# Mutating a nanobody against UPF0102 protein BN582_00935

The starting design is a 112-residue nanobody (VHH) that sets all three CDR loops against its target, the UPF0102 protein BN582_00935 from Eubacteriales. All structures and binding changes here are computed predictions, not laboratory measurements.

Target sequence: MKSQAKGKLGECIARIYLRLHLYKILEKNFRTNTGEIDIIAKKGETIVFVEVKFRTNTEKGLPREAVNYRKQKHIQNTALCYLKYKNCMESDIRFDVIEILNFKITHIKNAF

Starting design: EVQLVESGGGLVQAGGSLRLSCVASGIDIGYVKMAWYRQPPGNERDWVATIKGSTTKYADSVKGRFTVSRDNAKNTLYLQMNSLEPEDTATYYCWDRLYNIWGQGTLVTVSS

Folding the sequences together gives this model.
């Protein structure tokens, strides 16, 4: 499966997972000149910015590899744009990672 | 680049008062969650106070003595410390939730 198709499948799986866990999906693939956020969701009063990492069985290694510093900064800057755009700067915020390995989901809350 | 710079620490006698400042630069973070932490000599970093919008929360050990506030025009976070005790001796750090960054810290020493 091509890398782009795997990425879109992973994001779809992650959104289903989040909805099943009572998250409200606010945005998907929210993009600005500072970067992109795969999923923006809400749980209670907390706005959750989610990075999705997709892997297959043929990739031996830890599915929990941290989001690198440059990617973290892009997500954080883009999250600020979202918060300003929606006038919700006072909201609680969280940055999560959802790792998908062969349809097995690991949700890492407060990943950064 | 977002940067936090603490100041206002120093030597003060028990029962005294001190006001710490944390100047944020590189971003307007007036409503984003910020906090004060402190690290007593030889000990772990402890949470002191949090501000998010107009909402403040305090560790039990400082309630009634410490007040956190924010001046959005100066992009500065304050910690007013009254009725200081020797147990308040620590390096005080400010922290920003959005970028998950810490300042360099400012040392407060309370003598008996």
């Amino acid at each position: 499966m091509k890398s782009q198709a795997k990425g879109k499948l992973g994001e779809c799986i992650a959104r289903i997972y989040l909805r099943l866990h009572l998250y409200k999906i606010l945005e998907k693939n929210f993009r600005t000149n500072t970067g992109e956020i795969d999923i923006i969701a809400k749980k209670g009063e907390t706005i959750v910015f989610v990075e999705v990492k997709f892997r297959t069985n043929t990739e031996k290694g830890l599915p929990r590899e941290a989001v690198n510093y440059r990617k973290q900064k892009h997500i954080q800057n883009t999250a600020l744009c979202y918060l300003k755009y929606k006038n919700c700067m006072e909201s609680d915020i969280r940055f999560d990672v959802i790792e998908i390995l062969n349809f097995k989901i690991t949700h890492i809350k407060n990943a950064f | 680049e977002v940067q936090l710079v603490e100041s206002g620490g120093g030597l003060v006698q028990a029962g005294g008062s001190l006001r710490l400042s944390c100047v944020a630069s590189g971003i307007d973070i007036g409503y984003v969650k910020m906090a004060w932490y402190r690290q007593p000599p030889g000990n772990e970093r402890d949470w002191v106070a949090t501000i998010k919008g107009s909402t403040t929360k305090y560790a039990d050990s400082v309630k009634g003595r410490f007040t956190v506030s924010r001046d959005n025009a100066k992009n500065t976070l304050y910690l007013q410390m009254n009725s200081l005790e020797p147990e308040d001796t620590a390096t005080y750090y400010c922290w920003d939730r959005l970028y998950n960054i810490w300042g360099q810290g400012t040392l407060v020493t309370v003598s008996s």

Numbering runs sequentially along each chain, with no antibody scheme. In CDR1, Tyr31 rests on the target's loop residue Met89. In CDR2, Lys52 lies against target Glu90 and forms a salt bridge with Asp92.

In CDR3, Arg97 and Leu98 cover the target's strand residues Ile93 and Phe95, and Arg97 hydrogen-bonds to the backbone of target Phe112. Binder Leu98 and Tyr99 also meet a target helix carrying Lys73, Gln76, Asn77 and Leu80. Each step is compared with the reference, the best design so far.

## Step 1: Y99R

Should I prioritize Y99R when choosing which binders to make?

Prediction: No, expected binding falls sharply. In CDR3, Tyr99 lies against target Lys73 and Gln76 and hydrogen-bonds to Asn77. With arginine, no reliable binding pose emerges. Losing the ring and bringing a positive charge near Lys73 may both hurt. The starting design remains the reference.

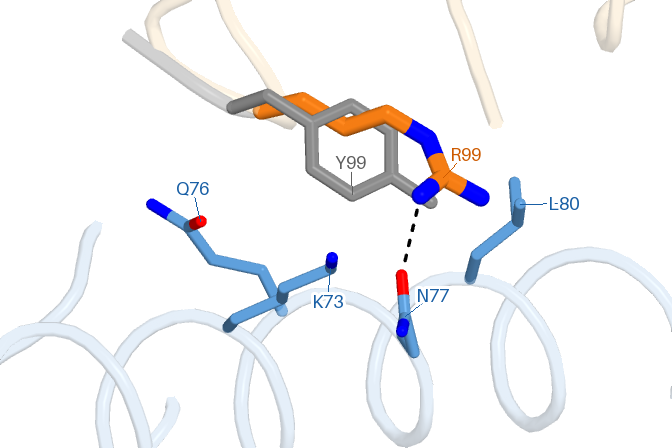
Y99R beside target Lys73, Gln76 and Asn77, with the old side chain gray, the new one orange and target residues blue. Here and below, any dashes link polar atoms that lie close in one sampled model; a bond that most other predictions lack is treated as absent in the text.

## Step 2: V32L

Is V32L something I'd regret ordering, binding-wise?

Prediction: No, it improves modelled binding. Val32 in CDR1 only grazes target Met89, whereas the longer leucine settles against it. This closer hydrophobic fit seems to outweigh the contact lost between binder Arg97 and target Phe95. V32L joins the reference.

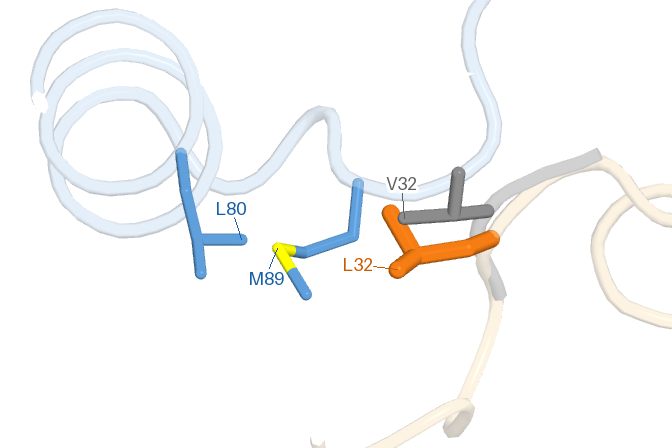
V32L beside target Leu80 and Met89.

## Step 3: L32Q

Which label fits L32Q: beneficial, detrimental or neutral?

Prediction: Strongly detrimental. With glutamine replacing the leucine that rests on target Met89, the nanobody cannot be placed with confidence. The side chains are similar in size, so the polar amide is probably a poor partner for methionine. Leu32 stays.

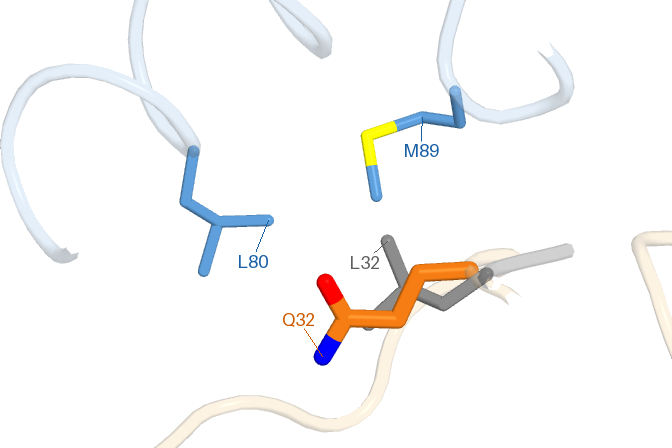
L32Q beside target Leu80 and Met89.

## Step 4: Y31R and K52R

Should I prioritize a binder carrying Y31R and K52R?

Prediction: No, computed binding drops steeply. In the reference, Tyr31 in CDR1 touches target Glu90, and Lys52 in CDR2 pairs with target Asp92. Arginines would seem to suit this acidic loop, yet no dependable pose is found. The contacts do not explain why, and neither mutation can be singled out. The reference is unchanged.

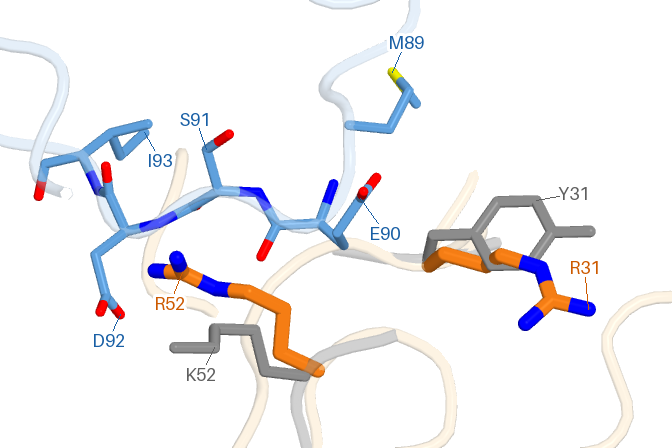
Y31R and K52R laid onto the earlier design's pose, near target Met89, Glu90 and Asp92.

## Step 5: L98I

Would I regret ordering L98I?

Prediction: Probably, as modelled binding gets worse. Leu98 in CDR3 nestles among target Leu80, Ile93 and Phe95, while its backbone hydrogen-bonds to Gln76. Isoleucine keeps only the Ile93 contact, although binder Ile27 now reaches target Leu80. Branching closer to the backbone likely fits this hydrophobic patch less well. Leu98 stays.

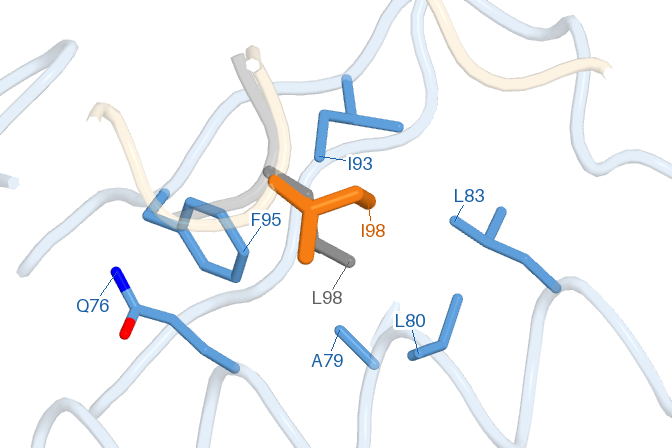
L98I among target Gln76, Leu80, Ile93 and Phe95.

## Step 6: Y31R and Y99F

Is Y31R with Y99F beneficial, detrimental or neutral?

Prediction: Beneficial. Where Tyr31 simply touches target Glu90, arginine forms a salt bridge with it and also reaches Met89. In CDR3, Phe99 gives up tyrosine's hydrogen bond to target Asn77 and its contact with Lys73, but lies against Gln76 and Asn77 and keeps the backbone bond to Gln76.

The gain could come from the charge pair, the ring's fit on the helix, or both. Both mutations enter the reference.

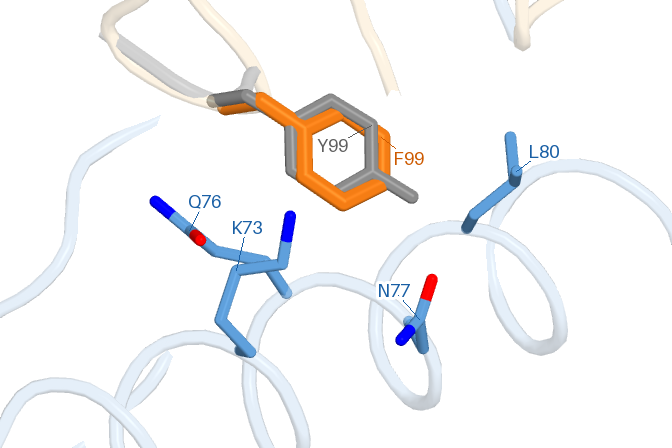
Y99F beside target Lys73, Gln76 and Asn77.

## Step 7: N100T

Does N100T deserve priority among binders to make?

Prediction: No, expected binding is far weaker. Asn100 in CDR3 only brushes target Gln76 and Phe112, while threonine gains a hydrogen bond to Gln76. The contacts do not account for the loss, though asparagine may support a loop shape that branched threonine disfavors. Asn100 stays.

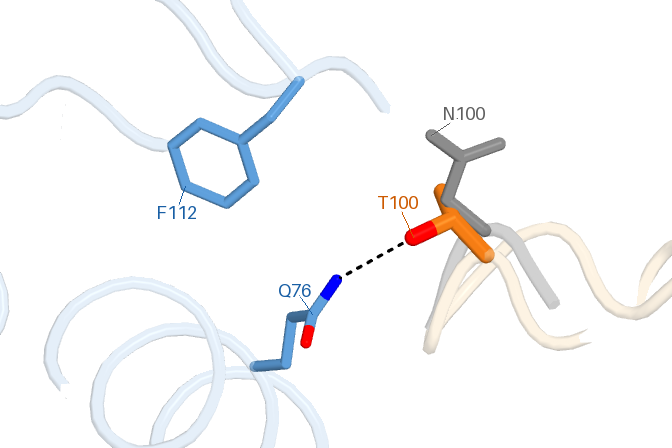
N100T beside target Gln76 and Phe112.

## Step 8: R97W

Is R97W an order I'd regret?

Prediction: Probably, since computed binding gets much worse. Arg97 in CDR3 lies along target Ile93 and hydrogen-bonds to the Phe112 backbone. Tryptophan leaves the pose uncertain, perhaps because a rigid, bulky ring cannot reproduce arginine's flexible reach. Arg97 stays.

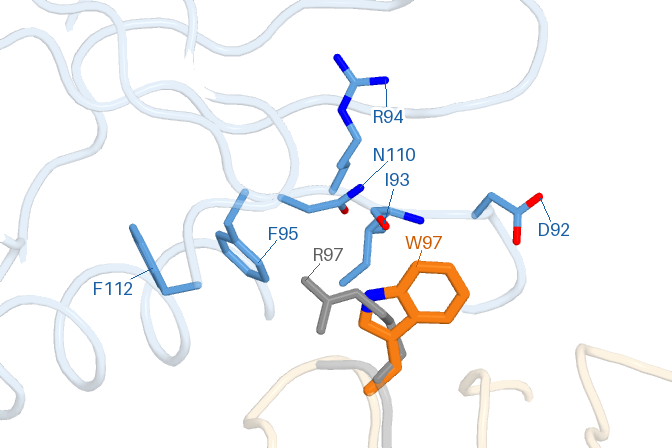
R97W near target Ile93, Phe95 and Phe112.

## Step 9: R31I and G53R

Which label suits R31I with G53R: beneficial, detrimental or neutral?

Prediction: Strongly detrimental. Isoleucine in CDR1 loses Arg31's hold on target Met89 and Glu90. In CDR2, where Gly53 scarcely reaches target Glu90, the new arginine takes over that salt bridge. Binder Lys33 also loses its bridge to target Asp92. Moving the charge apparently fails to compensate, though either mutation could be responsible. Neither is kept.

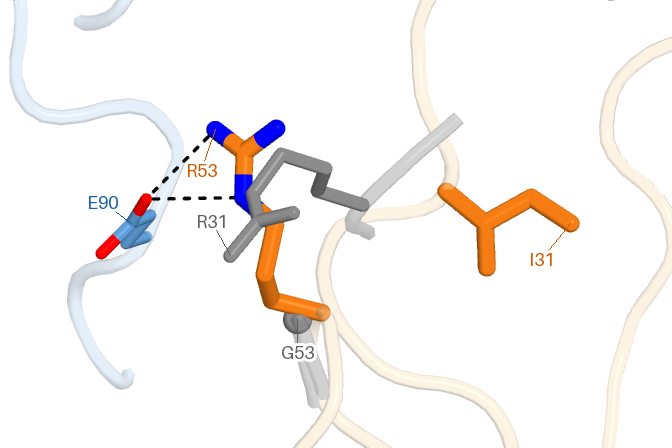
R31I and G53R near target Glu90, with the old binder laid onto the new pose.

## Step 10: L98F

Should I prioritize L98F?

Prediction: No, modelled binding falls a long way. Phenylalanine covers leucine's hydrophobic patch and extends to target Ala79 and Leu83. However, binder Lys33 and Lys52 lose contacts with target Asp92, and binder Arg97 loses its bond to target Phe112. The larger ring may push the rest of the interface out of position. Leu98 stays.

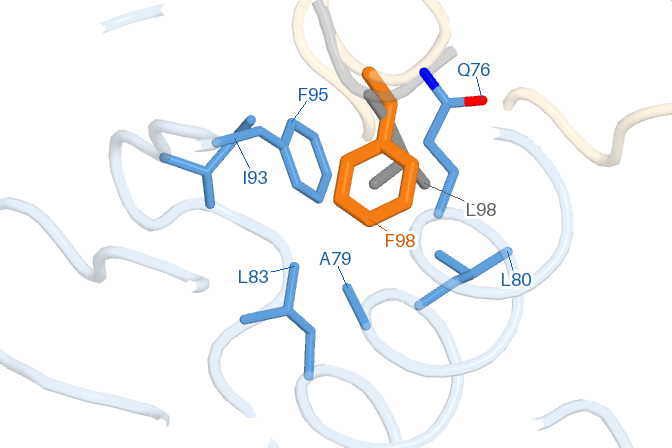
L98F among target Ala79, Leu80, Leu83, Ile93 and Phe95.

## Step 11: G53R

Would I regret ordering G53R alone?

Prediction: Probably, because expected binding is much poorer. Arginine reaches target Glu90 more fully than glycine but forms no salt bridge this time. CDR2 may need glycine's small size or backbone freedom, which could also contribute to the loss in step 9. Gly53 stays.

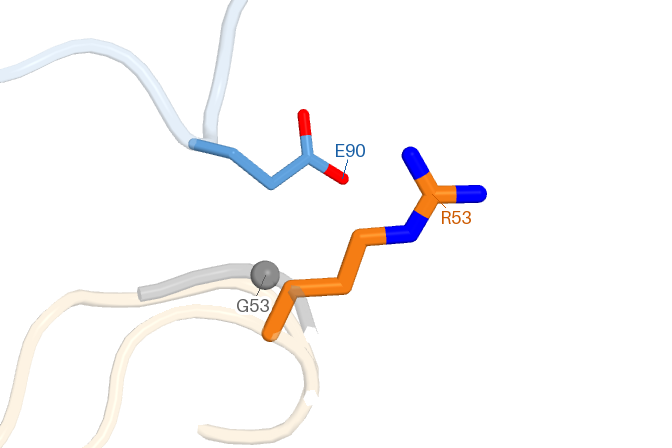
G53R beside target Glu90.

## Step 12: L98M and N100L

Is L98M with N100L beneficial, detrimental or neutral?

Prediction: Strongly detrimental. Flexible methionine replaces the leucine seated on target Leu80, Ile93 and Phe95, and a hydrophobic side chain replaces the asparagine near target Gln76. No convincing complex results. Either change could unsettle CDR3, and neither is kept.

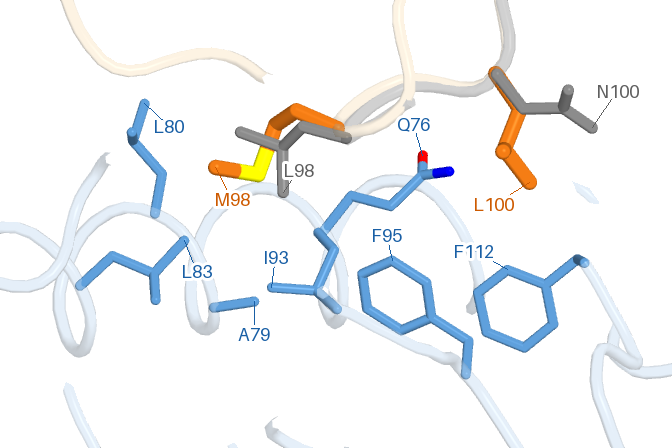
L98M and N100L laid onto the earlier design's pose, near target Gln76, Leu80, Ile93 and Phe112.

## Step 13: R31N

Should R31N be a priority to make?

Prediction: No, computed binding falls. Asparagine in CDR1 still touches target Met89 and Glu90 but, being neutral, loses the salt bridge. This suggests that the charge matters beyond simple contact. Arg31 stays.

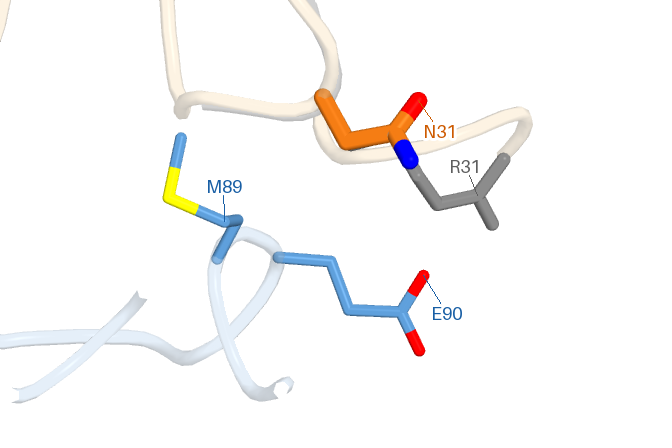
R31N beside target Met89 and Glu90.

## Step 14: K52R

Is K52R something I'd regret ordering?

Prediction: No, it improves expected binding. Arginine in CDR2 trades lysine's salt bridge with target Asp92 for a hydrogen bond to the Glu90 backbone, and touches Ser91 as well as Glu90 and Asp92. Its broader tip may follow this loop better. K52R joins the reference.

The binder now carries both arginines from step 4 and differs from that variant only in having Phe99. Their effect therefore seems to depend on CDR3.

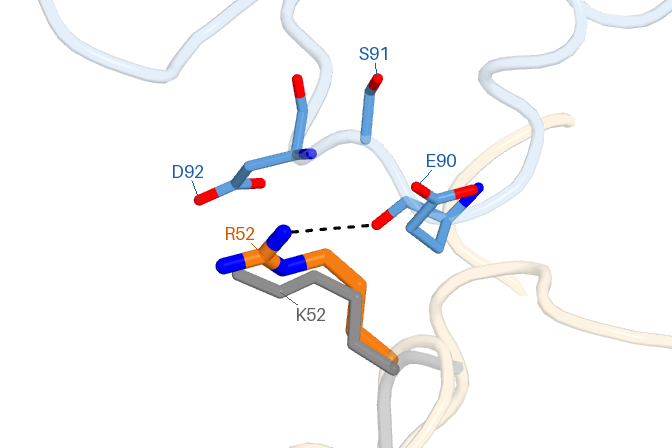
K52R beside target Glu90, Ser91 and Asp92.

## Step 15: R97N and L98F

How should I label R97N with L98F: beneficial, detrimental or neutral?

Prediction: Strongly detrimental. The nanobody has no trustworthy placement after these CDR3 changes. Asparagine is probably too short to keep Arg97's bond to target Phe112, while phenylalanine adds bulk near target Ile93. L98F already fares badly alone in step 10, so the share due to R97N is unknown. The reference stands.

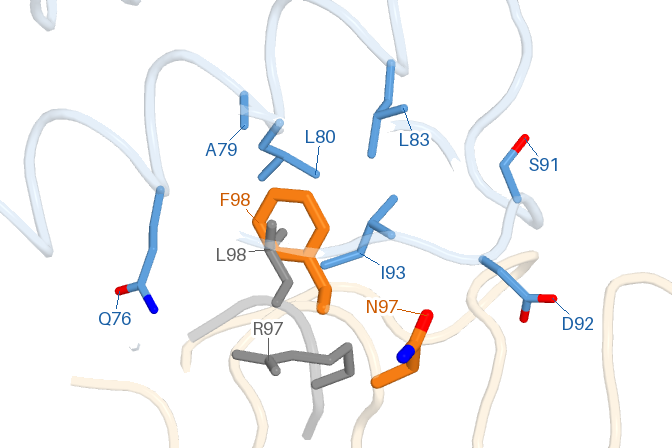
R97N and L98F near target Gln76, Leu80, Asp92 and Ile93.

## Step 16: R97F and F99N

Should I prioritize R97F with F99N?

Prediction: No, modelled binding drops heavily. R97F removes the side chain that bonds to target Phe112, and F99N removes the ring lying on target Gln76 and Asn77. The resulting pose is unreliable. CDR3 may lose its hold on both sides, but the effects cannot be separated. Neither mutation is kept.

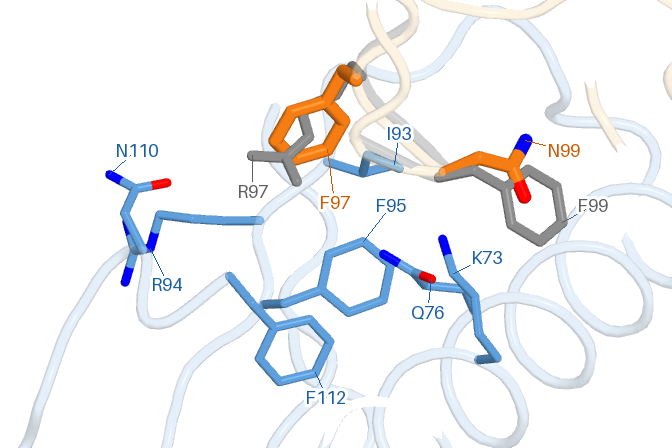
R97F and F99N laid onto the earlier design's pose, near target Lys73, Gln76, Ile93 and Phe112.

## Step 17: G53F

Would ordering G53F be a cause for regret?

Prediction: Probably, as computed binding is far worse. The ring adds contact with target Glu90, but binder Arg52 loses target Ser91, and binder Phe99 loses the backbone bond it makes to target Lys73 in the reference. With both charged and aromatic replacements disfavored, size or backbone geometry is the likely constraint in CDR2. Gly53 stays.

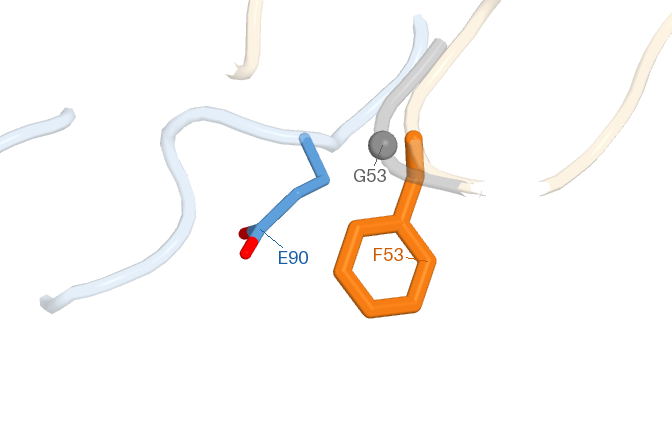
G53F beside target Glu90.

## Step 18: L98F

With binder Arg52 now present, is L98F beneficial, detrimental or neutral?

Prediction: Strongly detrimental. The ring again reaches beyond leucine to target Ala79 and Leu83, and binder Leu32 gains contact with target Leu80. Yet binder Phe99 loses its backbone bonds to target Lys73 and Gln76, and binder Arg52 leaves target Ser91. As in step 10, extra local contact seems to come at the expense of the wider fit. Leu98 stays.

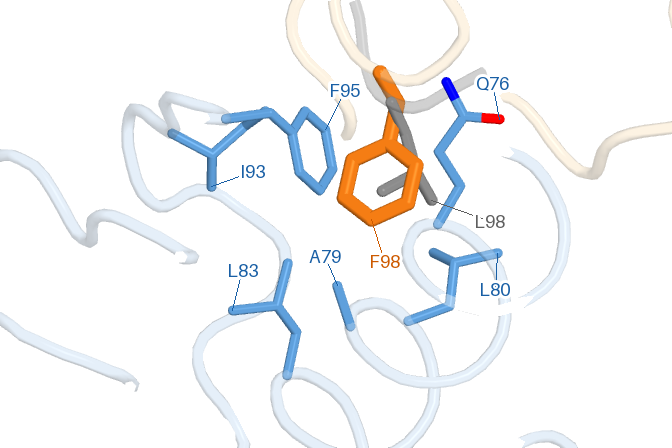
L98F among target Gln76, Ala79, Leu80, Leu83 and Phe95.

## The final design

The best design is the reference from step 14, carrying Y31R, V32L, K52R and Y99F. Its predicted binding is far better than that of the starting design, and its interface is modelled with confidence.

Final sequence: EVQLVESGGGLVQAGGSLRLSCVASGIDIGRLKMAWYRQPPGNERDWVATIRGSTTKYADSVKGRFTVSRDNAKNTLYLQMNSLEPEDTATYYCWDRLFNIWGQGTLVTVSS

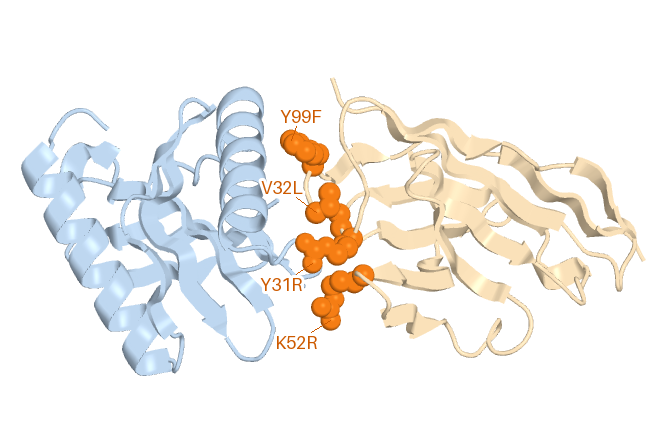
The whole final complex, with the target pale blue, the binder pale orange and side chains that differ from the start as orange spheres.

## What this target wants

Along the target's loop from Asn87 to Asp92, the predictions favor positive side chains beside a hydrophobic one. Binder Arg31 pairs with target Glu90 and hydrogen-bonds to Asn87, binder Lys33 pairs with target Asp92, and binder Arg52 bonds to the loop's backbone. Binder Leu32 supplies the nonpolar partner for target Met89.

In CDR3, they favor long, hydrogen-bonding Arg97 to reach target Phe112, Leu98 to fit the hydrophobic patch between helix and strand, and an aromatic ring at 99, phenylalanine in the best design, to lie along the helix.

On the binder, they disfavor glutamine at 32, large side chains in place of Gly53, tryptophan at 97, isoleucine or phenylalanine at 98, arginine at 99 and threonine in place of Asn100. Added contact alone is a poor guide to predicted binding, especially when it costs hydrogen bonds or salt bridges elsewhere.